Changing a nanobody against a Eubacteriales methyltransferase

The target is a methyltransferase from Eubacteriales, possibly a single domain of it: MKKILIEVVCAATAKSYEFLLPAQMSVGVARKKIIEQIIAYEENEDLFQGTETILFCDMEQKEILNEKFTLEESGIYGGNRLILI

The starting nanobody, numbered sequentially along its chain, is: QVQLQESGGGLVQAGGSLRLSCAASGIDYEILGMAWYRQTPGKQRERIAIIMRRRSEHYVDSVKGRFTISRDDAKNTMYLQMNSLIPEDTAVYYCNLYFLEGRRYAEFWGRGTQVTVSS

None of these binders has been made or tested, and all structures and binding effects are computed.

The first trial combines p.Ser56Leu in CDR2 with p.Arg103Lys and p.Tyr105Glu in CDR3, and is predicted to diminish binding sharply. In the starting design, Ser56 grazes the target, Arg103 forms a salt bridge with target Glu7, and Tyr105 lies against target Val9, Ala11, Ile83 and Ile85. The variant has no reliable pose. A charge on that hydrophobic patch is a plausible cause, though not an isolated one. The starting design remains the template, the best design so far.

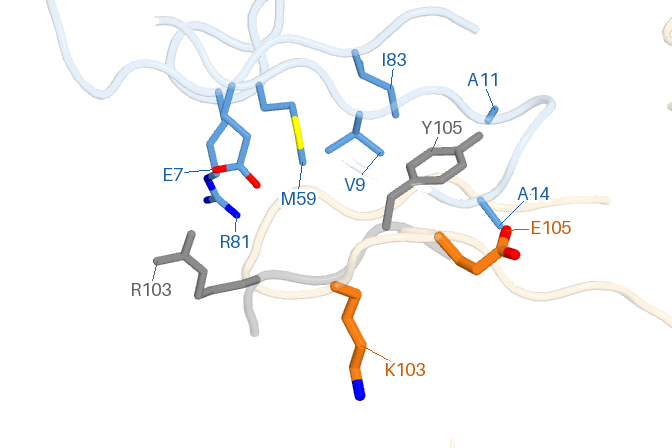
Changes p.Tyr105Glu and p.Arg103Lys near target Glu7, Val9, Ala11 and Ile83, with old side chains gray, new ones orange and target residues blue. Dashes in these pictures mark polar contacts in a single prediction; a bond that most other predictions lack is treated as absent in the text.

Pairing p.Ser56Asn with p.Tyr105Leu is predicted to diminish binding. Again the binder cannot be placed with confidence. Leucine is hydrophobic but may cover less of the patch than a tyrosine ring, and the bulkier Asn56 could also be responsible.

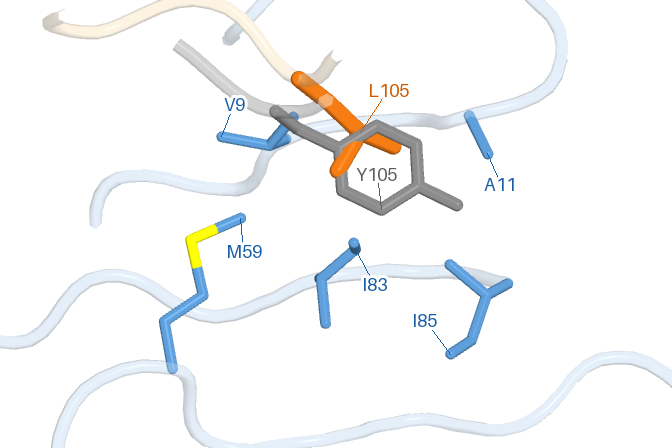
Change p.Tyr105Leu beside target Val9, Ala11, Ile83 and Ile85.

With p.Leu32Gly in CDR1 and p.Ser56Arg, predicted binding is greatly diminished. Glycine removes a side chain that rests on target Met59 and Lys62, while arginine adds bulk near target Glu63 and Ile64. No dependable pose emerges to distinguish the two effects.

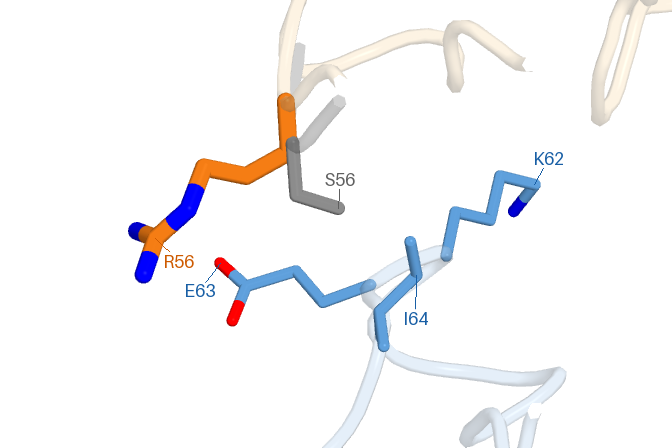
Change p.Ser56Arg near target Lys62, Glu63 and Ile64, with the variant overlaid on the template's pose.

On its own, p.Arg53Ser in CDR2 is predicted to boost binding. Both residues lie against target Lys62, so the contacts do not explain the gain. One possibility is that serine removes a positive charge from beside the lysine. This variant becomes the template.

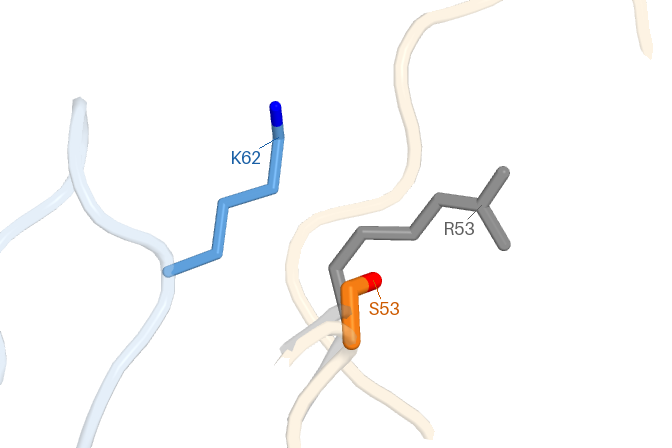
Change p.Arg53Ser next to target Lys62.

The next trial makes p.Ile31Trp in CDR1 and p.Ile50Trp in CDR2, which are predicted to diminish binding severely. Ile31 only brushes target Lys62, and Ile50 does the same to target Leu55, Ile64 and Ile85. Light contact need not mean spare room: the tryptophans may crowd the interface or the nanobody itself, and the pose becomes uncertain.

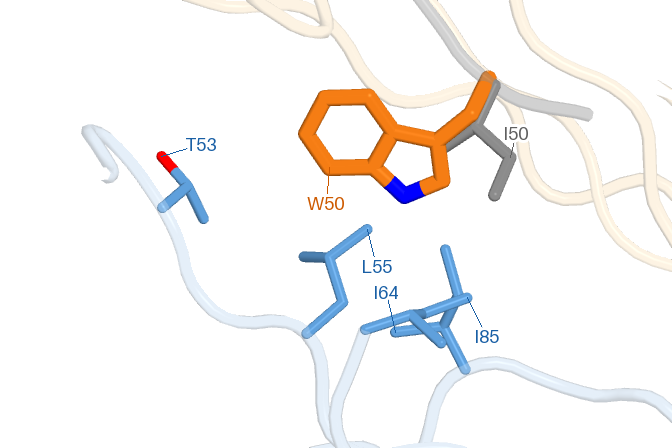
Change p.Ile50Trp near target Leu55, Ile64 and Ile85, with the variant overlaid on the template's pose.

Together, p.Met52Arg and p.Ser56Leu in CDR2 are expected to diminish binding heavily. Met52 nestles against target Cys57, Lys62, Glu63 and Ile64, and in this template Ser56 hydrogen bonds to target Glu63 and the backbone of target Ile64. Arginine brings charge into a partly nonpolar site, and leucine has no hydroxyl to make those bonds. Either could account for the lack of a settled pose.

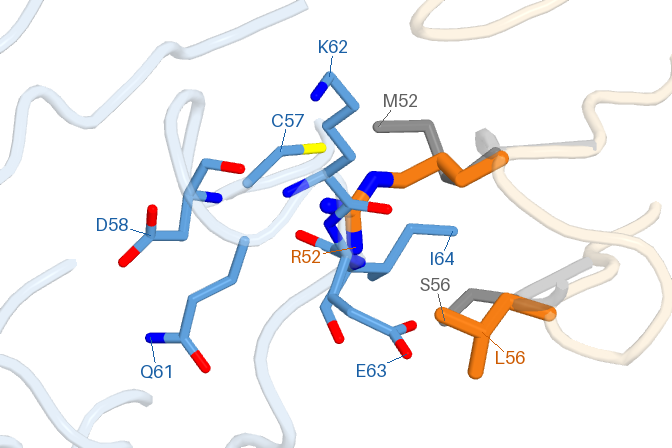
Changes p.Met52Arg and p.Ser56Leu near target Cys57, Lys62, Glu63 and Ile64, with the variant overlaid on the template's pose.

Combining p.Ser53Lys with p.Ser56Pro is predicted to diminish binding greatly. Lysine returns a positive charge to the neighborhood of target Lys62, while proline removes the Ser56 hydroxyl and constrains the backbone. The binder has no trustworthy placement, so these explanations remain inferences.

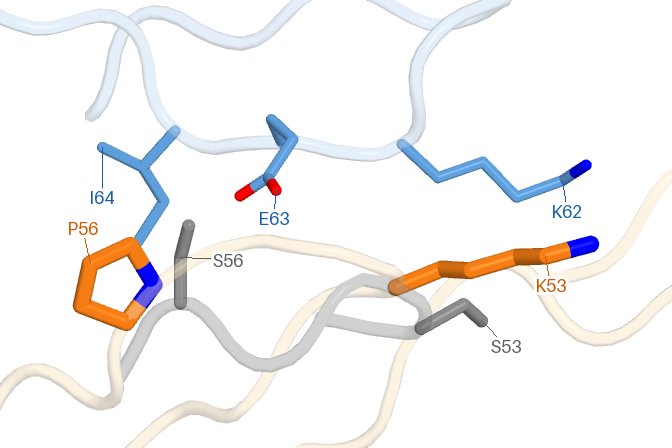
Changes p.Ser56Pro and p.Ser53Lys near target Lys62, Glu63 and Ile64, with the variant overlaid on the template's pose.

For p.Gly102Tyr in CDR3, predicted binding is about unchanged. The glycine skims target Arg81, and the tyrosine finds no lasting partner. The salt bridge from binder Arg103 to target Glu7 also disappears, a hint that it contributes little. The template stays as it is.

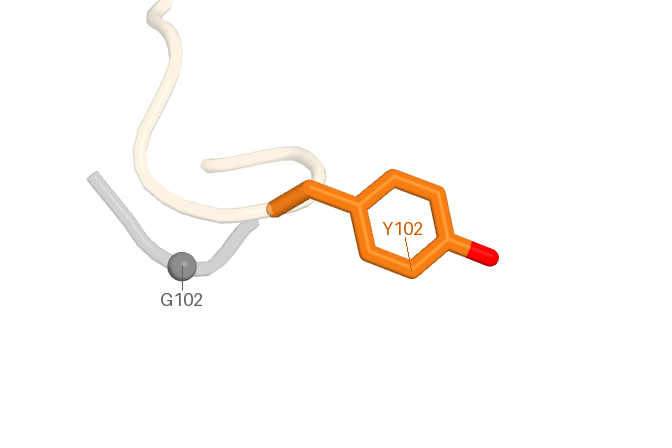
Change p.Gly102Tyr, with no target residue close enough to be drawn.

A trial of p.Leu32Asn, p.Leu100Tyr and p.Gly102Lys is predicted to diminish binding. Asn32 gains a hydrogen bond to the backbone of target Met59 but leaves target Lys62. In CDR3, Tyr100 reaches beyond Met59 to target Val9 and Arg81, while Lys102 has no stable contact. Binder Ser53 gains a bond to the Lys62 backbone, but binder Arg54 loses its own, and both stop packing against that lysine. This rearrangement may outweigh the additions.

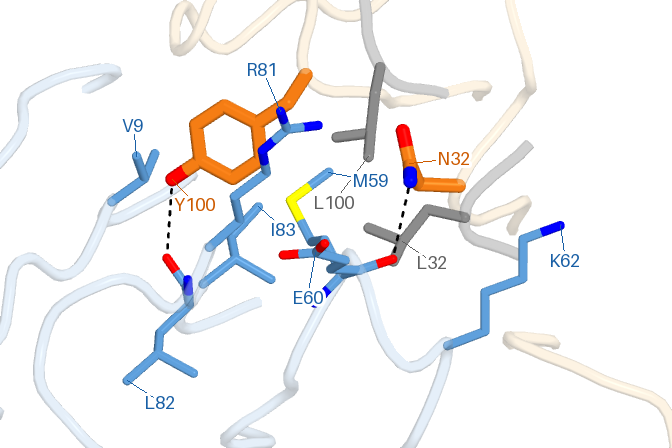
Changes p.Leu100Tyr and p.Leu32Asn near target Val9, Met59, Lys62 and Arg81.

Making p.Glu30Asp in CDR1 and p.Arg55Gly in CDR2 is predicted to boost binding. The shorter Asp30 keeps the salt bridge with target Lys62 but no longer packs against it. Gly55, which just grazes target Glu63, replaces an arginine with no steady partner. The bridge from binder Arg103 to target Glu7 is lost. These contacts offer no clear explanation, though less positive charge or a freer loop might help. Both changes enter the template.

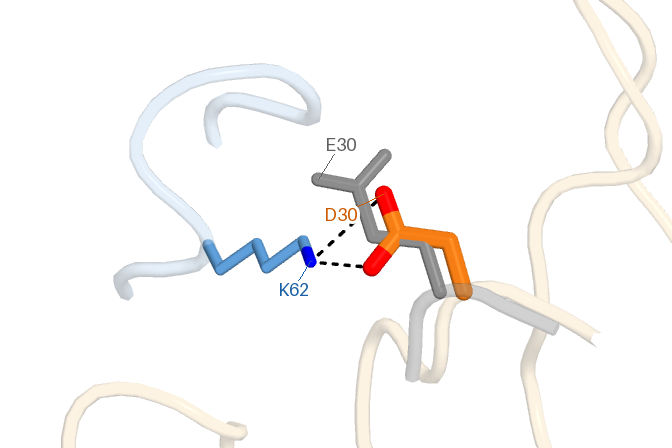
Change p.Glu30Asp next to target Lys62.

With p.Arg54Phe and p.Ser56Arg, both in CDR2, the prediction is for much diminished binding. Phe54 extends its packing to target Cys57 and Met59, and Arg56 forms a salt bridge with target Glu63. However, the backbone bond from position 54 to target Lys62 goes, as do the Ser56 hydrogen bonds and the bridge from binder Asp30. The larger side chains seem to trade a precise polar fit for less useful contacts.

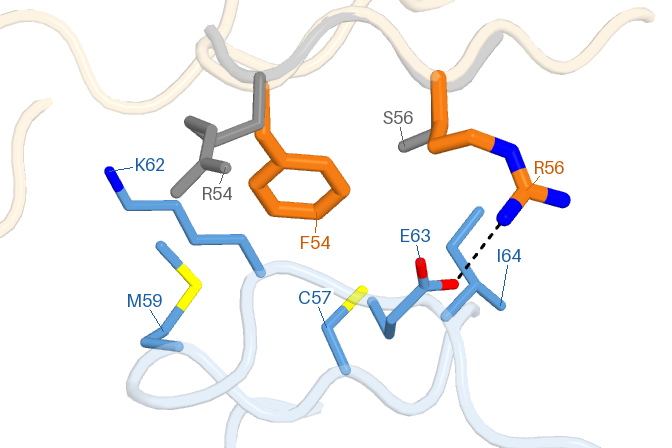
Changes p.Arg54Phe and p.Ser56Arg near target Cys57, Met59, Lys62 and Glu63, with the template overlaid on the new pose.

The pair p.Ser53His and p.Arg54Gly is expected to boost binding. His53 lies against target Lys62 as serine does, and Gly54 keeps the backbone-to-backbone bond to that residue without needing a side chain. Binder Ser56 adds a backbone hydrogen bond to target Glu63, binder Leu100 gains contact with target Met59, and the Arg103 salt bridge returns. CDR2 may now sit closer to the target. Both changes are carried forward.

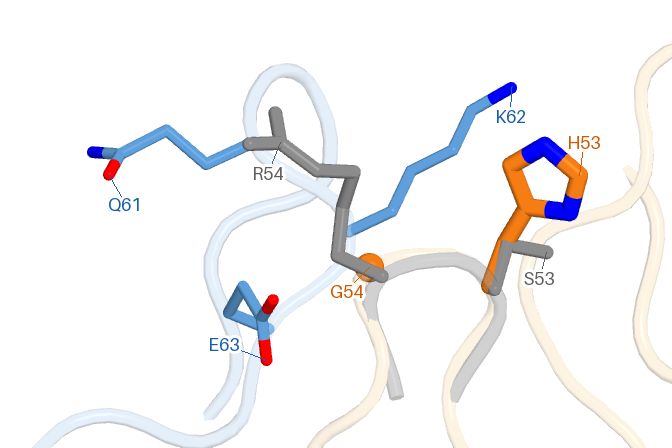
Changes p.Arg54Gly and p.Ser53His beside target Gln61, Lys62 and Glu63.

Introducing p.Asp30Gln and p.Ser56Leu is predicted to diminish binding steeply. Neutral Gln30 loses the salt bridge to target Lys62, and Leu56 gives up every hydrogen bond to target Glu63 and Ile64. The binder adopts a different pose, with Leu56 against target Phe48 and Gln49, which suggests that one or both polar anchors help hold it in place.

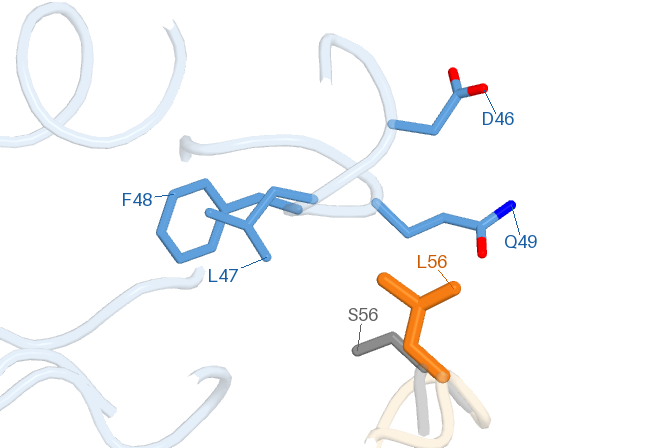
Change p.Ser56Leu near target Phe48 and Gln49, with the template overlaid on the new pose.

When p.His53Ser joins p.Tyr98Leu and p.Arg103Glu in CDR3, the predicted effect is to boost binding. Ser53 keeps the contact with target Lys62. Leu98 settles against target Ile85, which tyrosine hardly reaches, plausibly a better hydrophobic fit. Glu103 loses the bridge to target Glu7 and the packing against target Arg81, but retains its backbone hydrogen bond to Arg81. The credit cannot be divided, and all three changes enter the template.

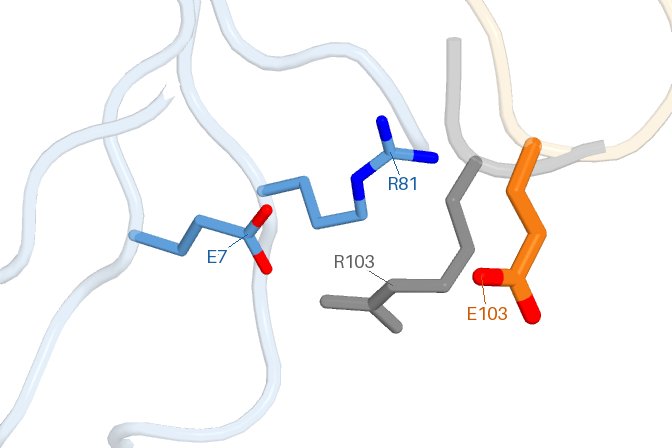
Change p.Arg103Glu near target Glu7 and Arg81.

Taken alone, p.Gly54Arg is predicted to diminish binding. Arginine keeps the backbone bond to target Lys62 and adds packing against it and target Glu63, but binder Ser56 loses its backbone bond to Glu63. That bond appeared when Gly54 came in, so glycine probably lets the loop take a shape that a large side chain hinders.

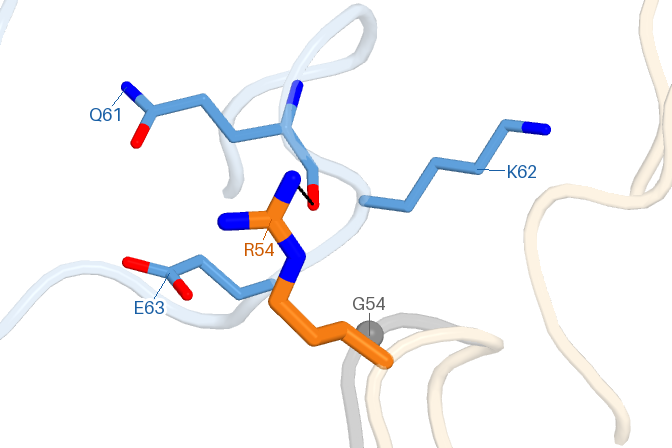
Change p.Gly54Arg beside target Gln61, Lys62 and Glu63.

In CDR3, p.Glu103Arg with p.Ala106Gly leaves predicted binding essentially the same. Arg103 restores the salt bridge to target Glu7 and keeps the backbone bond to target Arg81, while neither residue at 106 engages the target steadily. The charge at 103 appears to matter little, and the template keeps Glu103 and Ala106.

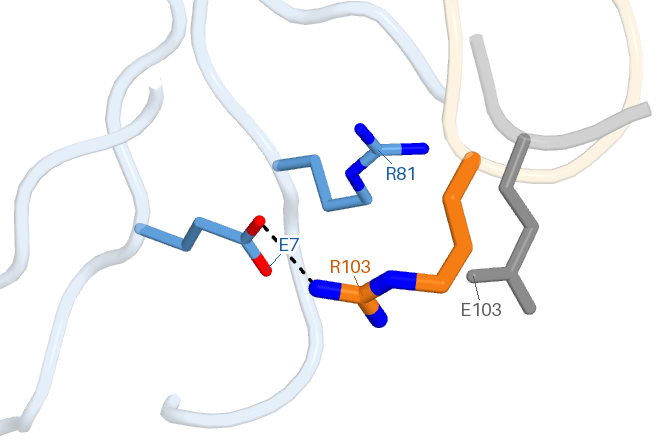
Change p.Glu103Arg near target Glu7 and Arg81.

The combination of p.Ser53Asn, p.Gly55Arg and p.Glu107Ser is computed to diminish binding. Asn53 still meets target Lys62, Arg55 only skims it, and Ser107 in CDR3 loses a faint contact with target Ala11. Elsewhere, binder Leu32 leaves target Met59, and binder Glu103 loses its backbone bond to target Arg81. Those indirect losses may explain the result, though no single change can be blamed.

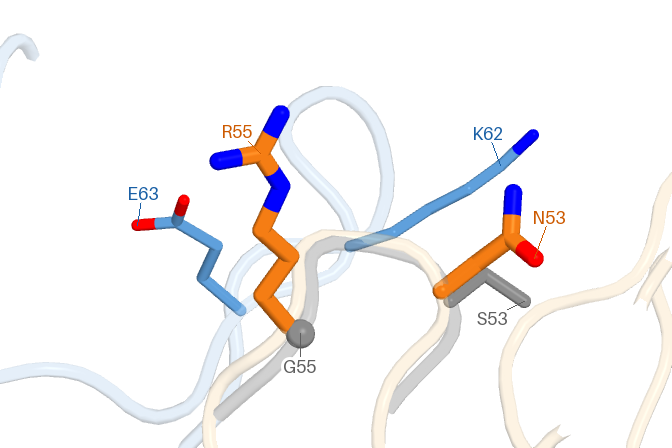
Changes p.Ser53Asn and p.Gly55Arg near target Lys62 and Glu63.

A trial of p.Gly54Glu, p.Ser56Leu and p.Tyr105Met is predicted to diminish binding by a wide margin. Glu54 keeps its backbone bond but puts a negative charge beside target Glu63. Leu56 merely rests on Glu63, without serine's hydrogen bonds, and Met105 covers target Ala11 and Ile83 but misses Val9. Binder Leu32 again leaves target Met59, and binder Glu103 loses its bond to target Arg81 and approaches the like charge of target Glu7. Several penalties probably add up.

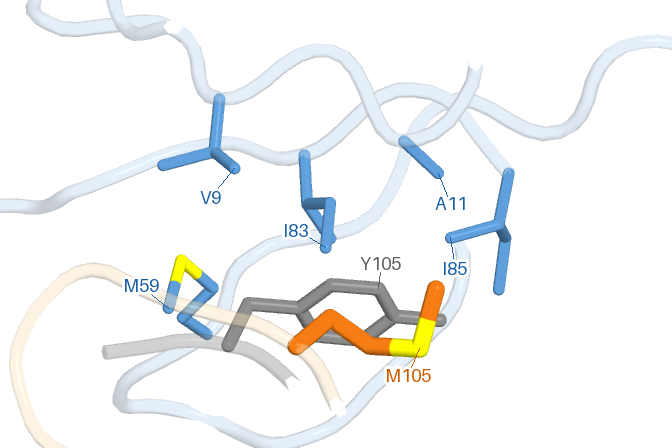
Change p.Tyr105Met beside target Val9, Ala11 and Ile83.

The best design overall carries p.Glu30Asp, p.Arg53Ser, p.Arg54Gly, p.Arg55Gly, p.Tyr98Leu and p.Arg103Glu. It has a confidently modelled interface and is predicted to bind far better than the start. Its sequence is: QVQLQESGGGLVQAGGSLRLSCAASGIDYDILGMAWYRQTPGKQRERIAIIMSGGSEHYVDSVKGRFTISRDDAKNTMYLQMNSLIPEDTAVYYCNLLFLEGERYAEFWGRGTQVTVSS

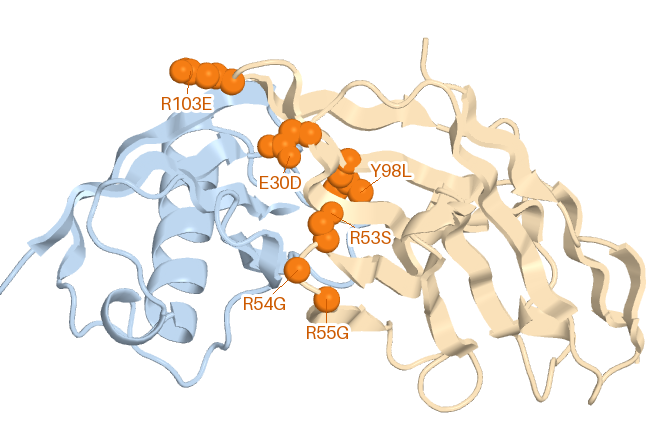
The whole final complex, with the target pale blue, the binder pale orange and side chains that differ from the start as orange spheres.

The predictions favor a compact CDR2 fitted against target Lys62, Glu63 and Ile64. That means a small neutral residue such as serine at binder position 53, glycine at 54 and probably 55, and serine at 56 for its hydrogen bonds. Every trial replacing Ser56 fares worse, although each also changes something else. In CDR1, an acidic residue at 30 pairs with target Lys62.

Around these polar anchors, the favored binder side chains are hydrophobic: Met52 against target Cys57 and Ile64, Leu32 and Leu100 on target Met59, Leu98 on target Ile85, and an aromatic Tyr105 across target Val9, Ala11 and Ile83. Binder Arg47, never varied, bonds to the backbone of target Thr53 and Ile85. Position 103 makes its backbone bond to target Arg81 with either charge.

The predictions argue against restoring the arginines at binder positions 53 to 55, adding bulk at 56, placing tryptophans at both 31 and 50, or putting charges on the hydrophobic contacts. Extra packing or a new salt bridge appears to be a poor trade when it costs CDR2 its hydrogen bonds to the target.